Designing an antibody against a HigB family toxin

The target is a HigB family toxin from a type II toxin-antitoxin system of Bacteroidota.

Target sequence: MNNIVSLKTLKEHWQRSGRDDSEEQLKAWYHEAKKATWQNPNEVETQYKNASIVGDNRIVFNICGNKYRLVVKVNYKAQWIFIRFVGTHKEYDKIDVTTI

Starting antibody Fv, numbered sequentially along each chain: VH: DVQLQESGPSLVKPSQTLSLTCSVTGDSEDGDRWSWIRKFPGNRLEYMGYVTYGGRTHYNPSLKSRISITRDTSKNQYYLDLNSVTTEDTATYYCANLIRFYWGQGTLVTVSA VL: DIVLTQSPATLSVTPGNSVSLSCRASQSIDWNLHWYQQKSHESPRLLIKAASSRMSGIPSRFSGSGSGTDFTLSINSVETEDFGMYFCQQIQNRHRTFGGGTKLEIK

Computed backbone of the complex, before any changes:
């Protein structure tokens, strides 16, 4: 099982005005990721075909189709997942995913 | 289906600025980063840097004083400027998206007096 | 800077035989390594992402292994279309360094 830092970050996103449509899929992602035993990025991609492997153990997930992006950093050995970004596609366009 | 095409001069004189354009067509997702890579005559590849859709950049430290990578999002074009070129800058230049793995065909630029 | 050392520089092989290409990183990069093939007059073609994930459309005779600092690209039963340059690329940081390459040529 993974330790995820943190559910609060996801809650803050879906509680923002106009973002409540992300709640169901972010919760589903959280519960699935928490139960997962990913040993490497390829196992993540097996479970999430549209996930992007972007370097420095960062994975980008699509939430609500193309509407939202979730960026995490995974420590596979320790089984920790650090949420680095969650936001709209337009907000994602403005970040550097490899450093955030 | 995304296509990338490099364009610009094939011959540049020493001390001038090498300027190339990467034109992106097809269905691309915003938020990608667009890289420039060059291949020297000895088949060595060098990563030059990138620009994001939002304008954030990263440059190879060995080129940092001479390189500028910019974009025009309204034209979906990405630009490489390399100042003060020498004959050692002769290479095939590629633009690429290294997250979604699209590469241009490459354009040979020769730096010669 | 993360340095990638590929060996050997040139590998001569008879079609039908199997080969292994080495890429060694100067520091741990976990699984953050891509393998590319580049044939003459072509753009680089991604074969393996994240050390071991073969791209769609890449023949199963190509496989990648390793993590940390030592990585291997294996080609079982080399075919004539496989000759060309092979590059590893680290994606640990935003300066996506390439290795020096291995030339795979007919013996």
């Amino acid at each position: 099982m993974n330790n995820i830092v943190s559910l609060k970050t996801l809650k803050e996103h879906w509680q923002r005005s106009g973002r409540d449509d992300s709640e169901e899929q972010l919760k589903a992602w959280y519960h699935e990721a928490k139960k997962a035993t990913w040993q490497n990025p390829n196992e993540v991609e097996t479970q999430y075909k549209n996930a992007s492997i972007v370097g420095d153990n960062r994975i980008v997930f699509n939430i609500c189709g193309n509407k939202y992006r979730l960026v995490v950093k995974v420590n596979y050995k320790a089984q920790w997942i650090f949420i680095r970004f969650v936001g709209t596609h337009k907000e994602y366009d403005k970040i550097d995913v490899t450093t955030i | 289906d995304v296509q990338l095409q490099e364009s610009g001069p094939s011959l540049v004189k020493p001390s001038q600025t090498l300027s190339l354009t990467c034109s992106v067509t097809g269905d691309s997702e915003d938020g990608d980063r667009w890289s420039w890579i060059r291949k020297f005559p000895g088949n060595r590849l060098e990563y030059m840097g990138y620009v994001t859709y939002g304008g954030r950049t990263h440059y190879n430290p060995s080129l940092k004083s001479r390189i500028s990578i910019t974009r025009d999002t309204s034209k979906n074009q990405y630009y490489l400027d390399l100042n003060s070129v020498t004959t050692e800058d002769t290479a095939t230049y590629y633009c690429a998206n290294l997250i979604r793995f699209y590469w241009g065909q490459g354009t040979l630029v020769t730096v010669s007096a | 800077d993360i340095v990638l050392t590929q060996s050997p520089a040139t590998l001569s092989v008879t079609p039908g035989n199997s080969v292994s290409l080495s890429c060694r990183a100067s520091q741990s990069i976990d699984w953050n390594l891509h393998w590319y093939q580049q044939k003459s007059h072509e753009s680089p073609r991604l074969l393996i992402k994240a050390a071991s994930s073969r791209m769609s459309g890449i023949p199963s005779r190509f496989s990648g292994s390793g993590s940390g600092t030592d990585f291997t690209l294996s080609i079982n039963s080399v075919e004539t279309e496989d000759f060309g340059m092979y590059f590893c690329q680290q994606i640990q940081n935003r300066h996506r360094t390439f290795g020096g390459g291995t030339k795979l040529e007919i013996k």

All structures and outcomes here are computed predictions, not laboratory measurements.

What does heavy-chain R33L + Y53R do together with light-chain W31Y? In the starting design, our first parent, heavy-chain Arg33 forms a salt bridge with target Asp96, and heavy-chain Tyr53 rests on target Asp93. Light-chain Trp31 lies against target Asn40, Pro41 and Tyr76.

Result: The variant is predicted to improve binding greatly and becomes the parent. The leucine meets target Thr98, the new arginine forms a salt bridge with Asp93, and the tyrosine keeps Asn40 and Pro41. The positive charge may be better placed now, but no single mutation can take the credit.

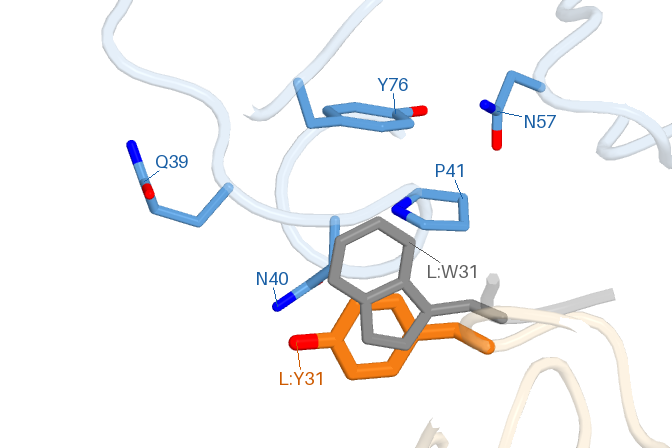
Light-chain W31Y near target Asn40, Pro41 and Tyr76, with the old side chain gray, the new one orange and the target blue. Dashes in these pictures mark polar contacts in a single prediction; the text counts only contacts that most of the models share.

How about light-chain D30E + N32R + R94K? In CDR-L1, Asp30 grazes target Asn57 and Asn32 sits against target Gly55. In CDR-L3, Arg94 touches target Thr98 and Thr99.

Result: This is expected to be a much weaker binder. It cannot be placed reliably on the target, so there are no contacts to explain why.

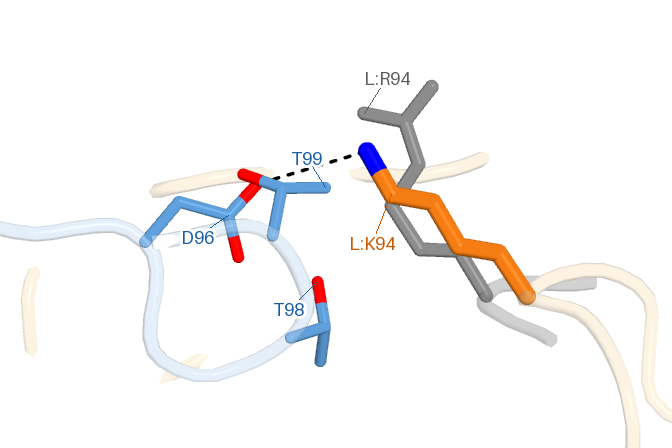
Light-chain R94K beside target Asp96, Thr98 and Thr99.

What follows from reversing a charge with heavy-chain E29K? This CDR-H1 glutamate hydrogen-bonds to target Arg69 through its backbone.

Result: The mutation is predicted to be harmless, and the parent stays. Lysine keeps the bond and also touches target His89. A backbone contact probably depends little on the side chain.

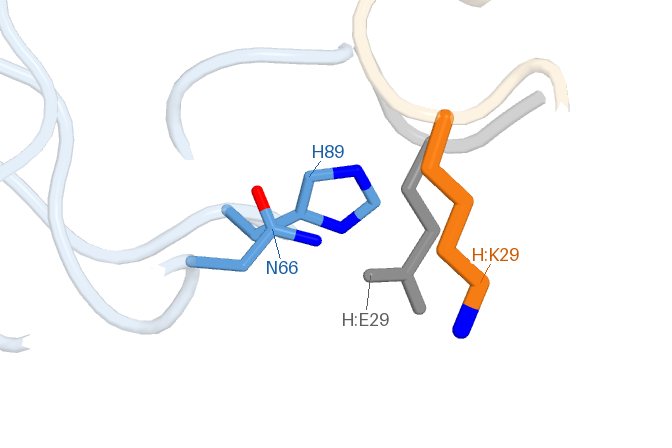
Heavy-chain E29K near target Asn66 and His89.

What if heavy-chain R53Q joins light-chain S53K + I91E? The arginine pairs with target Asp93, the serine touches target Asn42, and the isoleucine rests on target Gly55.

Result: The variant comes out far behind in the prediction, with no dependable binding arrangement. Losing a salt bridge or burying a charge against target Gly55 could each be costly.

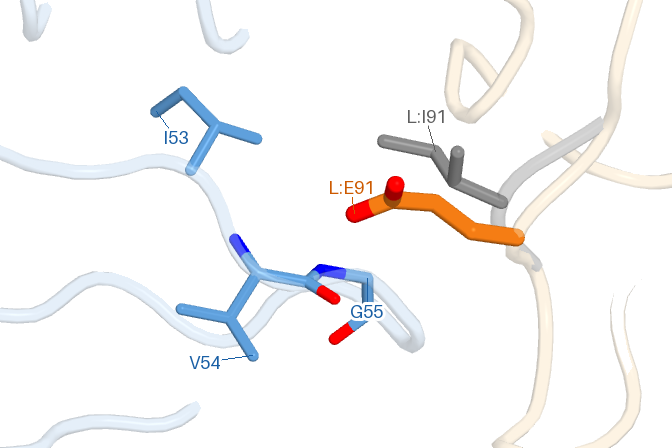
Light-chain I91E with target Ile53, Val54 and Gly55.

How does light-chain S53G fare alone? It removes the CDR-L2 side chain that lies against target Asn42.

Result: The predicted effect is positive, and this becomes the parent. Glycine only brushes target Asn42, but the backbone of light-chain Lys49 gains a hydrogen bond to that residue. Removing the side chain may let the loop settle more snugly.

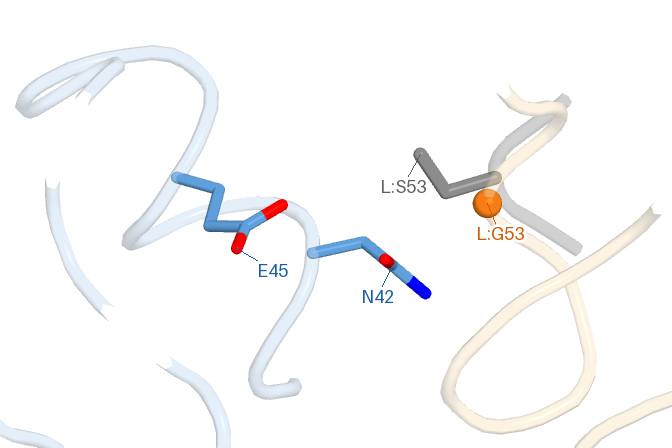
Light-chain S53G beside target Asn42 and Glu45.

What happens with heavy-chain R53Y and light-chain G53E? The arginine holds its salt bridge to target Asp93, while the glycine skims target Asn42.

Result: The pair is predicted to impair binding. Tyrosine touches target Asp93 without a salt bridge, and the glutamate lands near target Glu45. Light-chain Lys49 and Ala50 lose their backbone bonds to target Asn42. Charge repulsion and the lost bonds may both contribute.

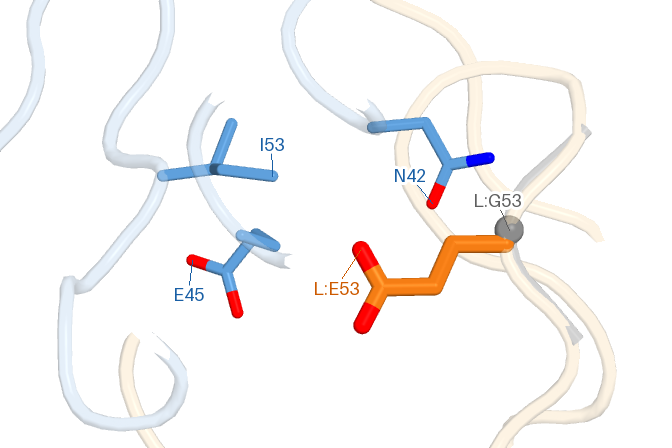
Light-chain G53E with target Asn42, Glu45 and Ile53.

What about heavy-chain E29K + R56S with light-chain N93S? The glutamate's backbone bonds to target Arg69 and His89. The CDR-H2 arginine bonds to the backbone of target Lys94 and lies along Ile95 and Asp96. The asparagine makes no stable contact.

Result: The variant comes out level in the prediction and is not kept. The lysine retains the bond to target Arg69, and heavy-chain Ser56 hydrogen-bonds to target Asp96, perhaps making up for the arginine.

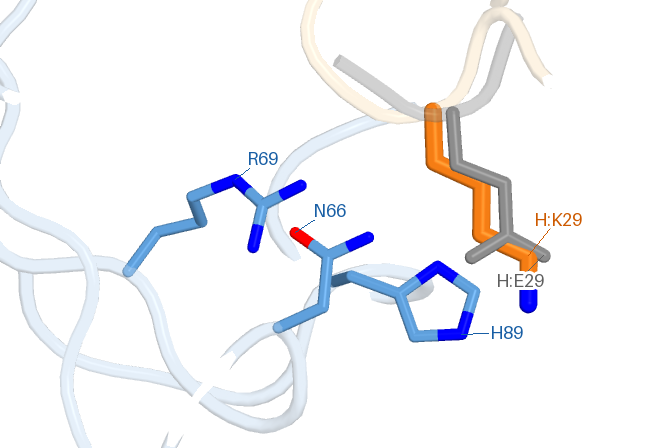
Heavy-chain E29K among target Asn66, Arg69 and His89.

How does heavy-chain E29I + R56K + R100K compare? The first two positions reach target Arg69, His89 and the stretch from Lys94 to Asp96. Arg100, in CDR-H3, bonds to target Ser52 and the backbone of Asn50.

Result: Predicted binding is about unchanged, so the parent stays. Heavy-chain Ile29 and Lys100 make no lasting contact, while Lys56 still touches target Asp96. The lost bonds may be dispensable, or offset by a new one from the heavy-chain Gly31 backbone to target Asp93.

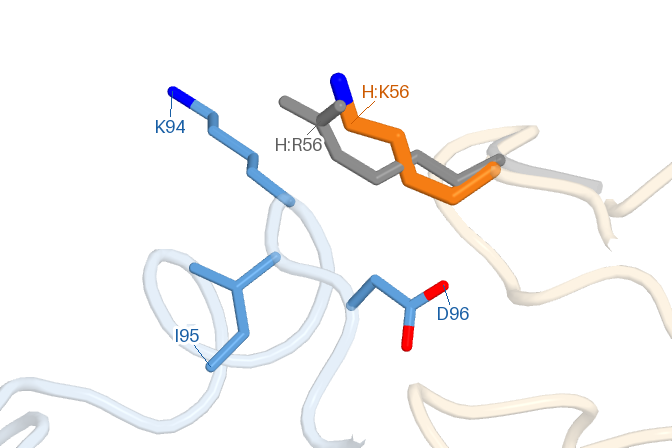
Heavy-chain R56K alongside target Lys94, Ile95 and Asp96.

What comes of heavy-chain Y50S with light-chain G53A + I91A? The CDR-H2 tyrosine hydrogen-bonds to target Asp96 and Thr98. The glycine sits by target Asn42, and the isoleucine covers target Gly55.

Result: The combination is predicted to be very harmful. The serine loses touch with the target, light-chain Ala91 hardly reaches it, and light-chain Ala53 presses on target Asn42, which loses its bond to light-chain Lys49. The two shortened side chains probably leave gaps, while the added methyl may crowd CDR-L2.

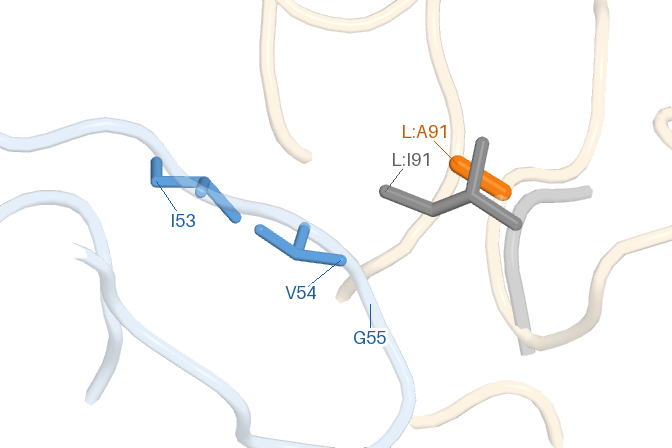
Light-chain I91A near target Ile53, Val54 and Gly55.

Where does light-chain A50T + S52D + R94L lead? The alanine nestles against target Pro41 and Ile53, and both its backbone and the serine bond to target Asn42. The arginine touches target Thr99.

Result: The predicted effect is strongly negative. Yet those contacts survive, and the threonine adds a bond to target Asn42, so the contacts do not explain the drop. Making the binder more negative may be unfavorable against a site rich in acidic residues.

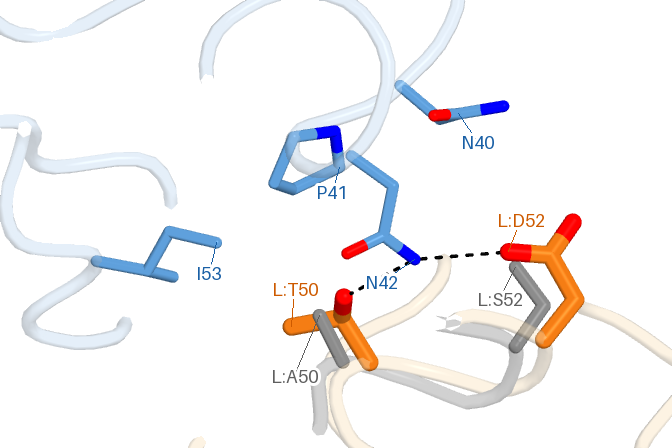
Light-chain A50T + S52D with target Pro41, Asn42 and Ile53.

What does heavy-chain R56S do alongside light-chain I91Y? The arginine runs along target Lys94 to Asp96, and the isoleucine sits on target Gly55.

Result: A far weaker binder is expected. The tyrosine spreads over target Ile53, Val54 and Gly55, while light-chain Asn32 and Ala50 lose their contacts with that strand. Since R56S is tolerated in an earlier combination, crowding by the ring is the likelier cause.

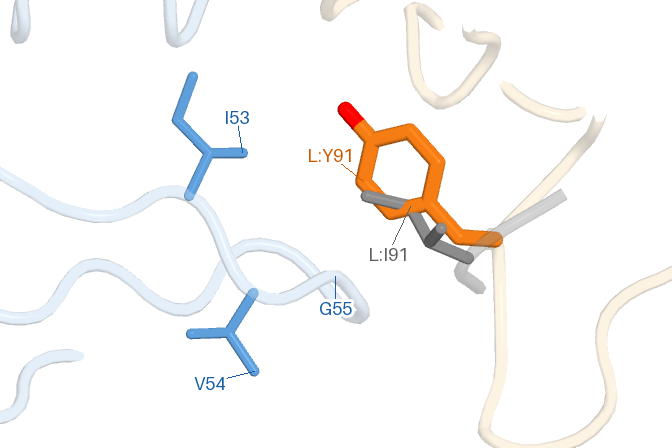
Light-chain I91Y beside target Ile53, Val54 and Gly55.

What is the effect of light-chain Q92N? This CDR-L3 glutamine hydrogen-bonds to target Asp56.

Result: The prediction hardly moves, and the parent stays. The shorter amide loses that bond, but new ones from light-chain Asn32 to target Asn57, and between the backbones of light-chain Ile91 and target Asp56, may compensate.

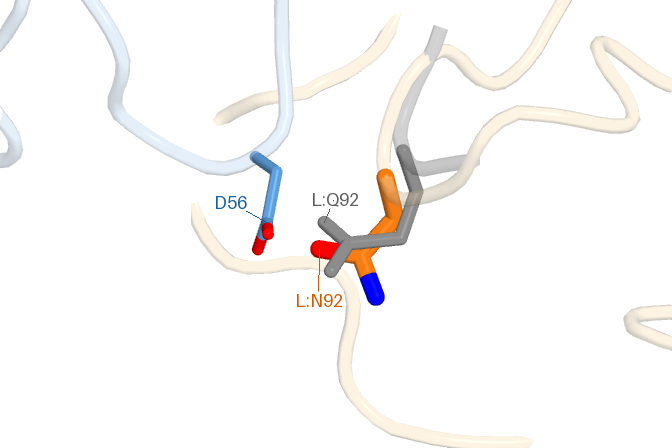
Light-chain Q92N next to target Asp56.

How do heavy-chain T52G + I99L and light-chain G53P work together? The threonine touches target Asp96, the CDR-H3 isoleucine leans on target Val54, and the glycine borders target Asn42.

Result: They are predicted to impair binding severely. Heavy-chain Gly52 loses contact, and the leucine meets target Ser52 instead of Val54. The proline presses against target Pro41, Asn42 and Glu45, and light-chain Lys49 again loses its backbone bond. Poorer hydrophobic fit and a constrained CDR-L2 are both plausible causes.

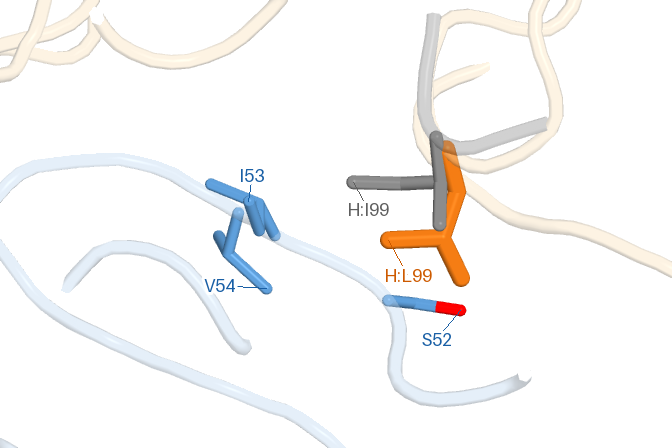
Heavy-chain I99L with target Ser52, Ile53 and Val54.

What about light-chain K49Q? This framework lysine forms a salt bridge with target Glu45, touches Ile53 and bonds to Asn42 through its backbone.

Result: The change is predicted to be harmless but brings no gain and is not kept. Glutamine gives up the salt bridge while retaining the other two partners, suggesting that the charge pair adds little.

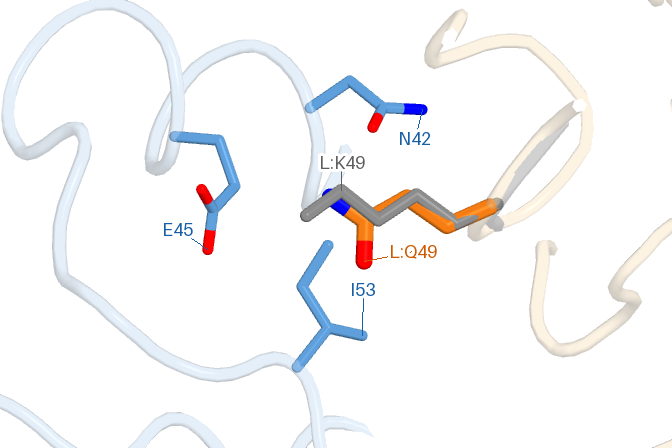
Light-chain K49Q near target Asn42, Glu45 and Ile53.

What does heavy-chain D32P + H58G do? The CDR-H1 aspartate only grazes target Tyr92 and Val97, and the CDR-H2 histidine has no consistent contact.

Result: The variant comes out ahead in the prediction and becomes the parent. Proline settles against target Tyr92 and Val97, while light-chain Asn32 and Ile91 gain bonds to target Asn57 and Asp56, respectively. A nonpolar ring probably suits that patch better than a carboxylate, although H58G may also contribute.

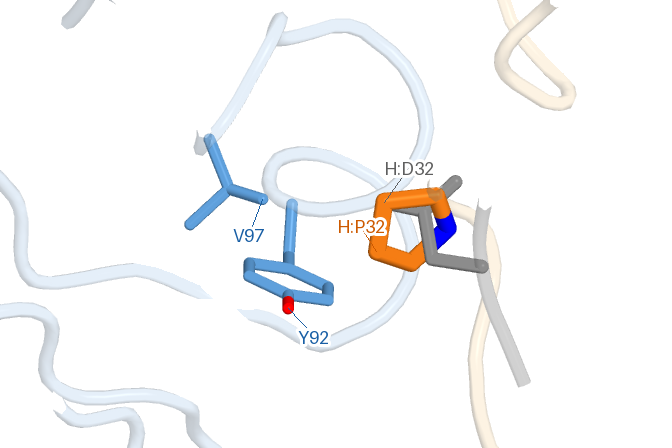
Heavy-chain D32P beside target Tyr92 and Val97.

How does light-chain D30N + G53L fare? The aspartate now hydrogen-bonds to target Asn57, and the glycine remains close to target Asn42.

Result: This pair is predicted to be harmful. The asparagine scarcely reaches target Asn57. The leucine lies on target Asn42 and Glu45, and light-chain Lys49, Ala50 and Ser52 all lose their bonds to that Asn42, suggesting that bulk wedges the loop away.

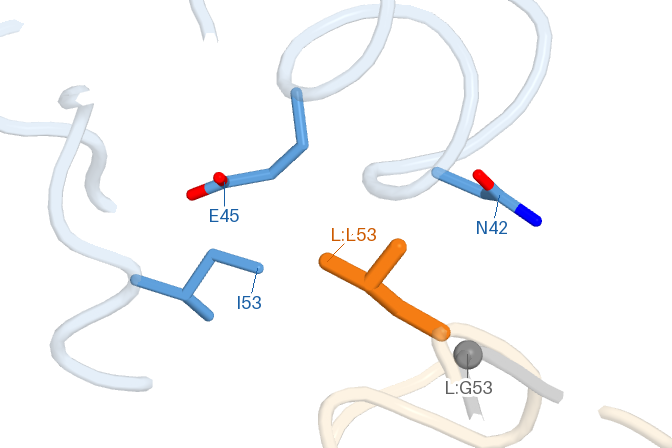
Light-chain G53L with target Asn42, Glu45 and Ile53.

What do heavy-chain E29K and light-chain N93S do in this parent? The glutamate's backbone bonds to target His89, while the asparagine has no regular partner.

Result: The predicted effect is neutral, and the parent stays. The lysine only brushes target Asn66, Arg69 and His89, and the serine remains unengaged. Both positions appear peripheral.

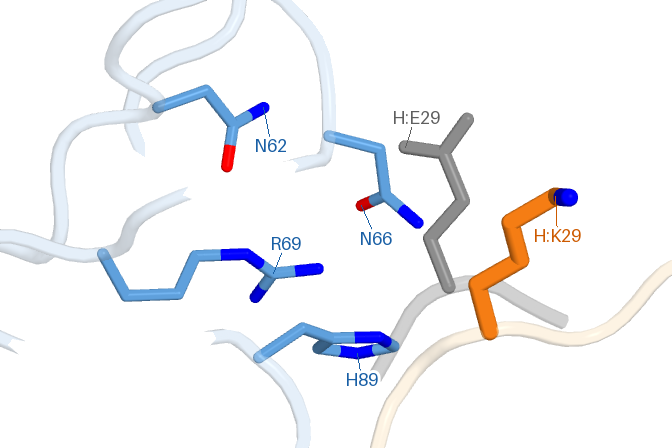
Heavy-chain E29K near target Asn66, Arg69 and His89.

The best design carries heavy-chain D32P + R33L + Y53R + H58G and light-chain W31Y + S53G, and is expected to be a much stronger binder than the start.

Its sequence: VH: DVQLQESGPSLVKPSQTLSLTCSVTGDSEDGPLWSWIRKFPGNRLEYMGYVTRGGRTGYNPSLKSRISITRDTSKNQYYLDLNSVTTEDTATYYCANLIRFYWGQGTLVTVSA VL: DIVLTQSPATLSVTPGNSVSLSCRASQSIDYNLHWYQQKSHESPRLLIKAASGRMSGIPSRFSGSGSGTDFTLSINSVETEDFGMYFCQQIQNRHRTFGGGTKLEIK

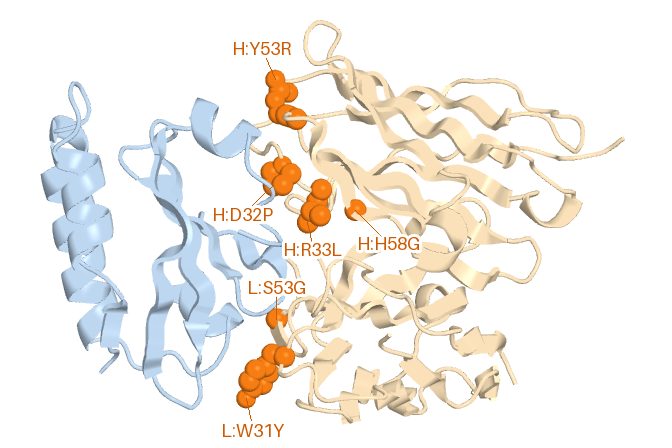
The final complex, with the target pale blue, the binder pale orange and side chains that differ from the start shown as orange spheres.

The predictions favor a close fit along the target's Ile53 to Gly55 strand, with isoleucine at light-chain 91 and heavy-chain 99. Variants with a smaller, larger or charged residue at light-chain 91 all fall far behind, though each has other mutations too. Next to that strand, light-chain Asp30 and Asn32 supply hydrogen bonds to target Asn57.

Around target Asn42, they favor small CDR-L2 residues: Ala50, Ser52 and especially Gly53, the only improvement seen in isolation. Light-chain Tyr31 covers the neighboring target Asn40 and Pro41. Along target Tyr92 to Thr98, the favored heavy chain offers nonpolar Pro32 and Leu33, a hydrogen-bonding Tyr50 and a positive Arg53, although that arginine's salt bridge is not among the final model's contacts.

Heavy-chain 29, 56 and 100 and light-chain 49, 92 and 93 appear to tolerate substitution. The predictions argue against adding bulk at light-chain 53, putting acidic residues near target Glu45, and trimming heavy-chain Tyr50 or light-chain Ile91.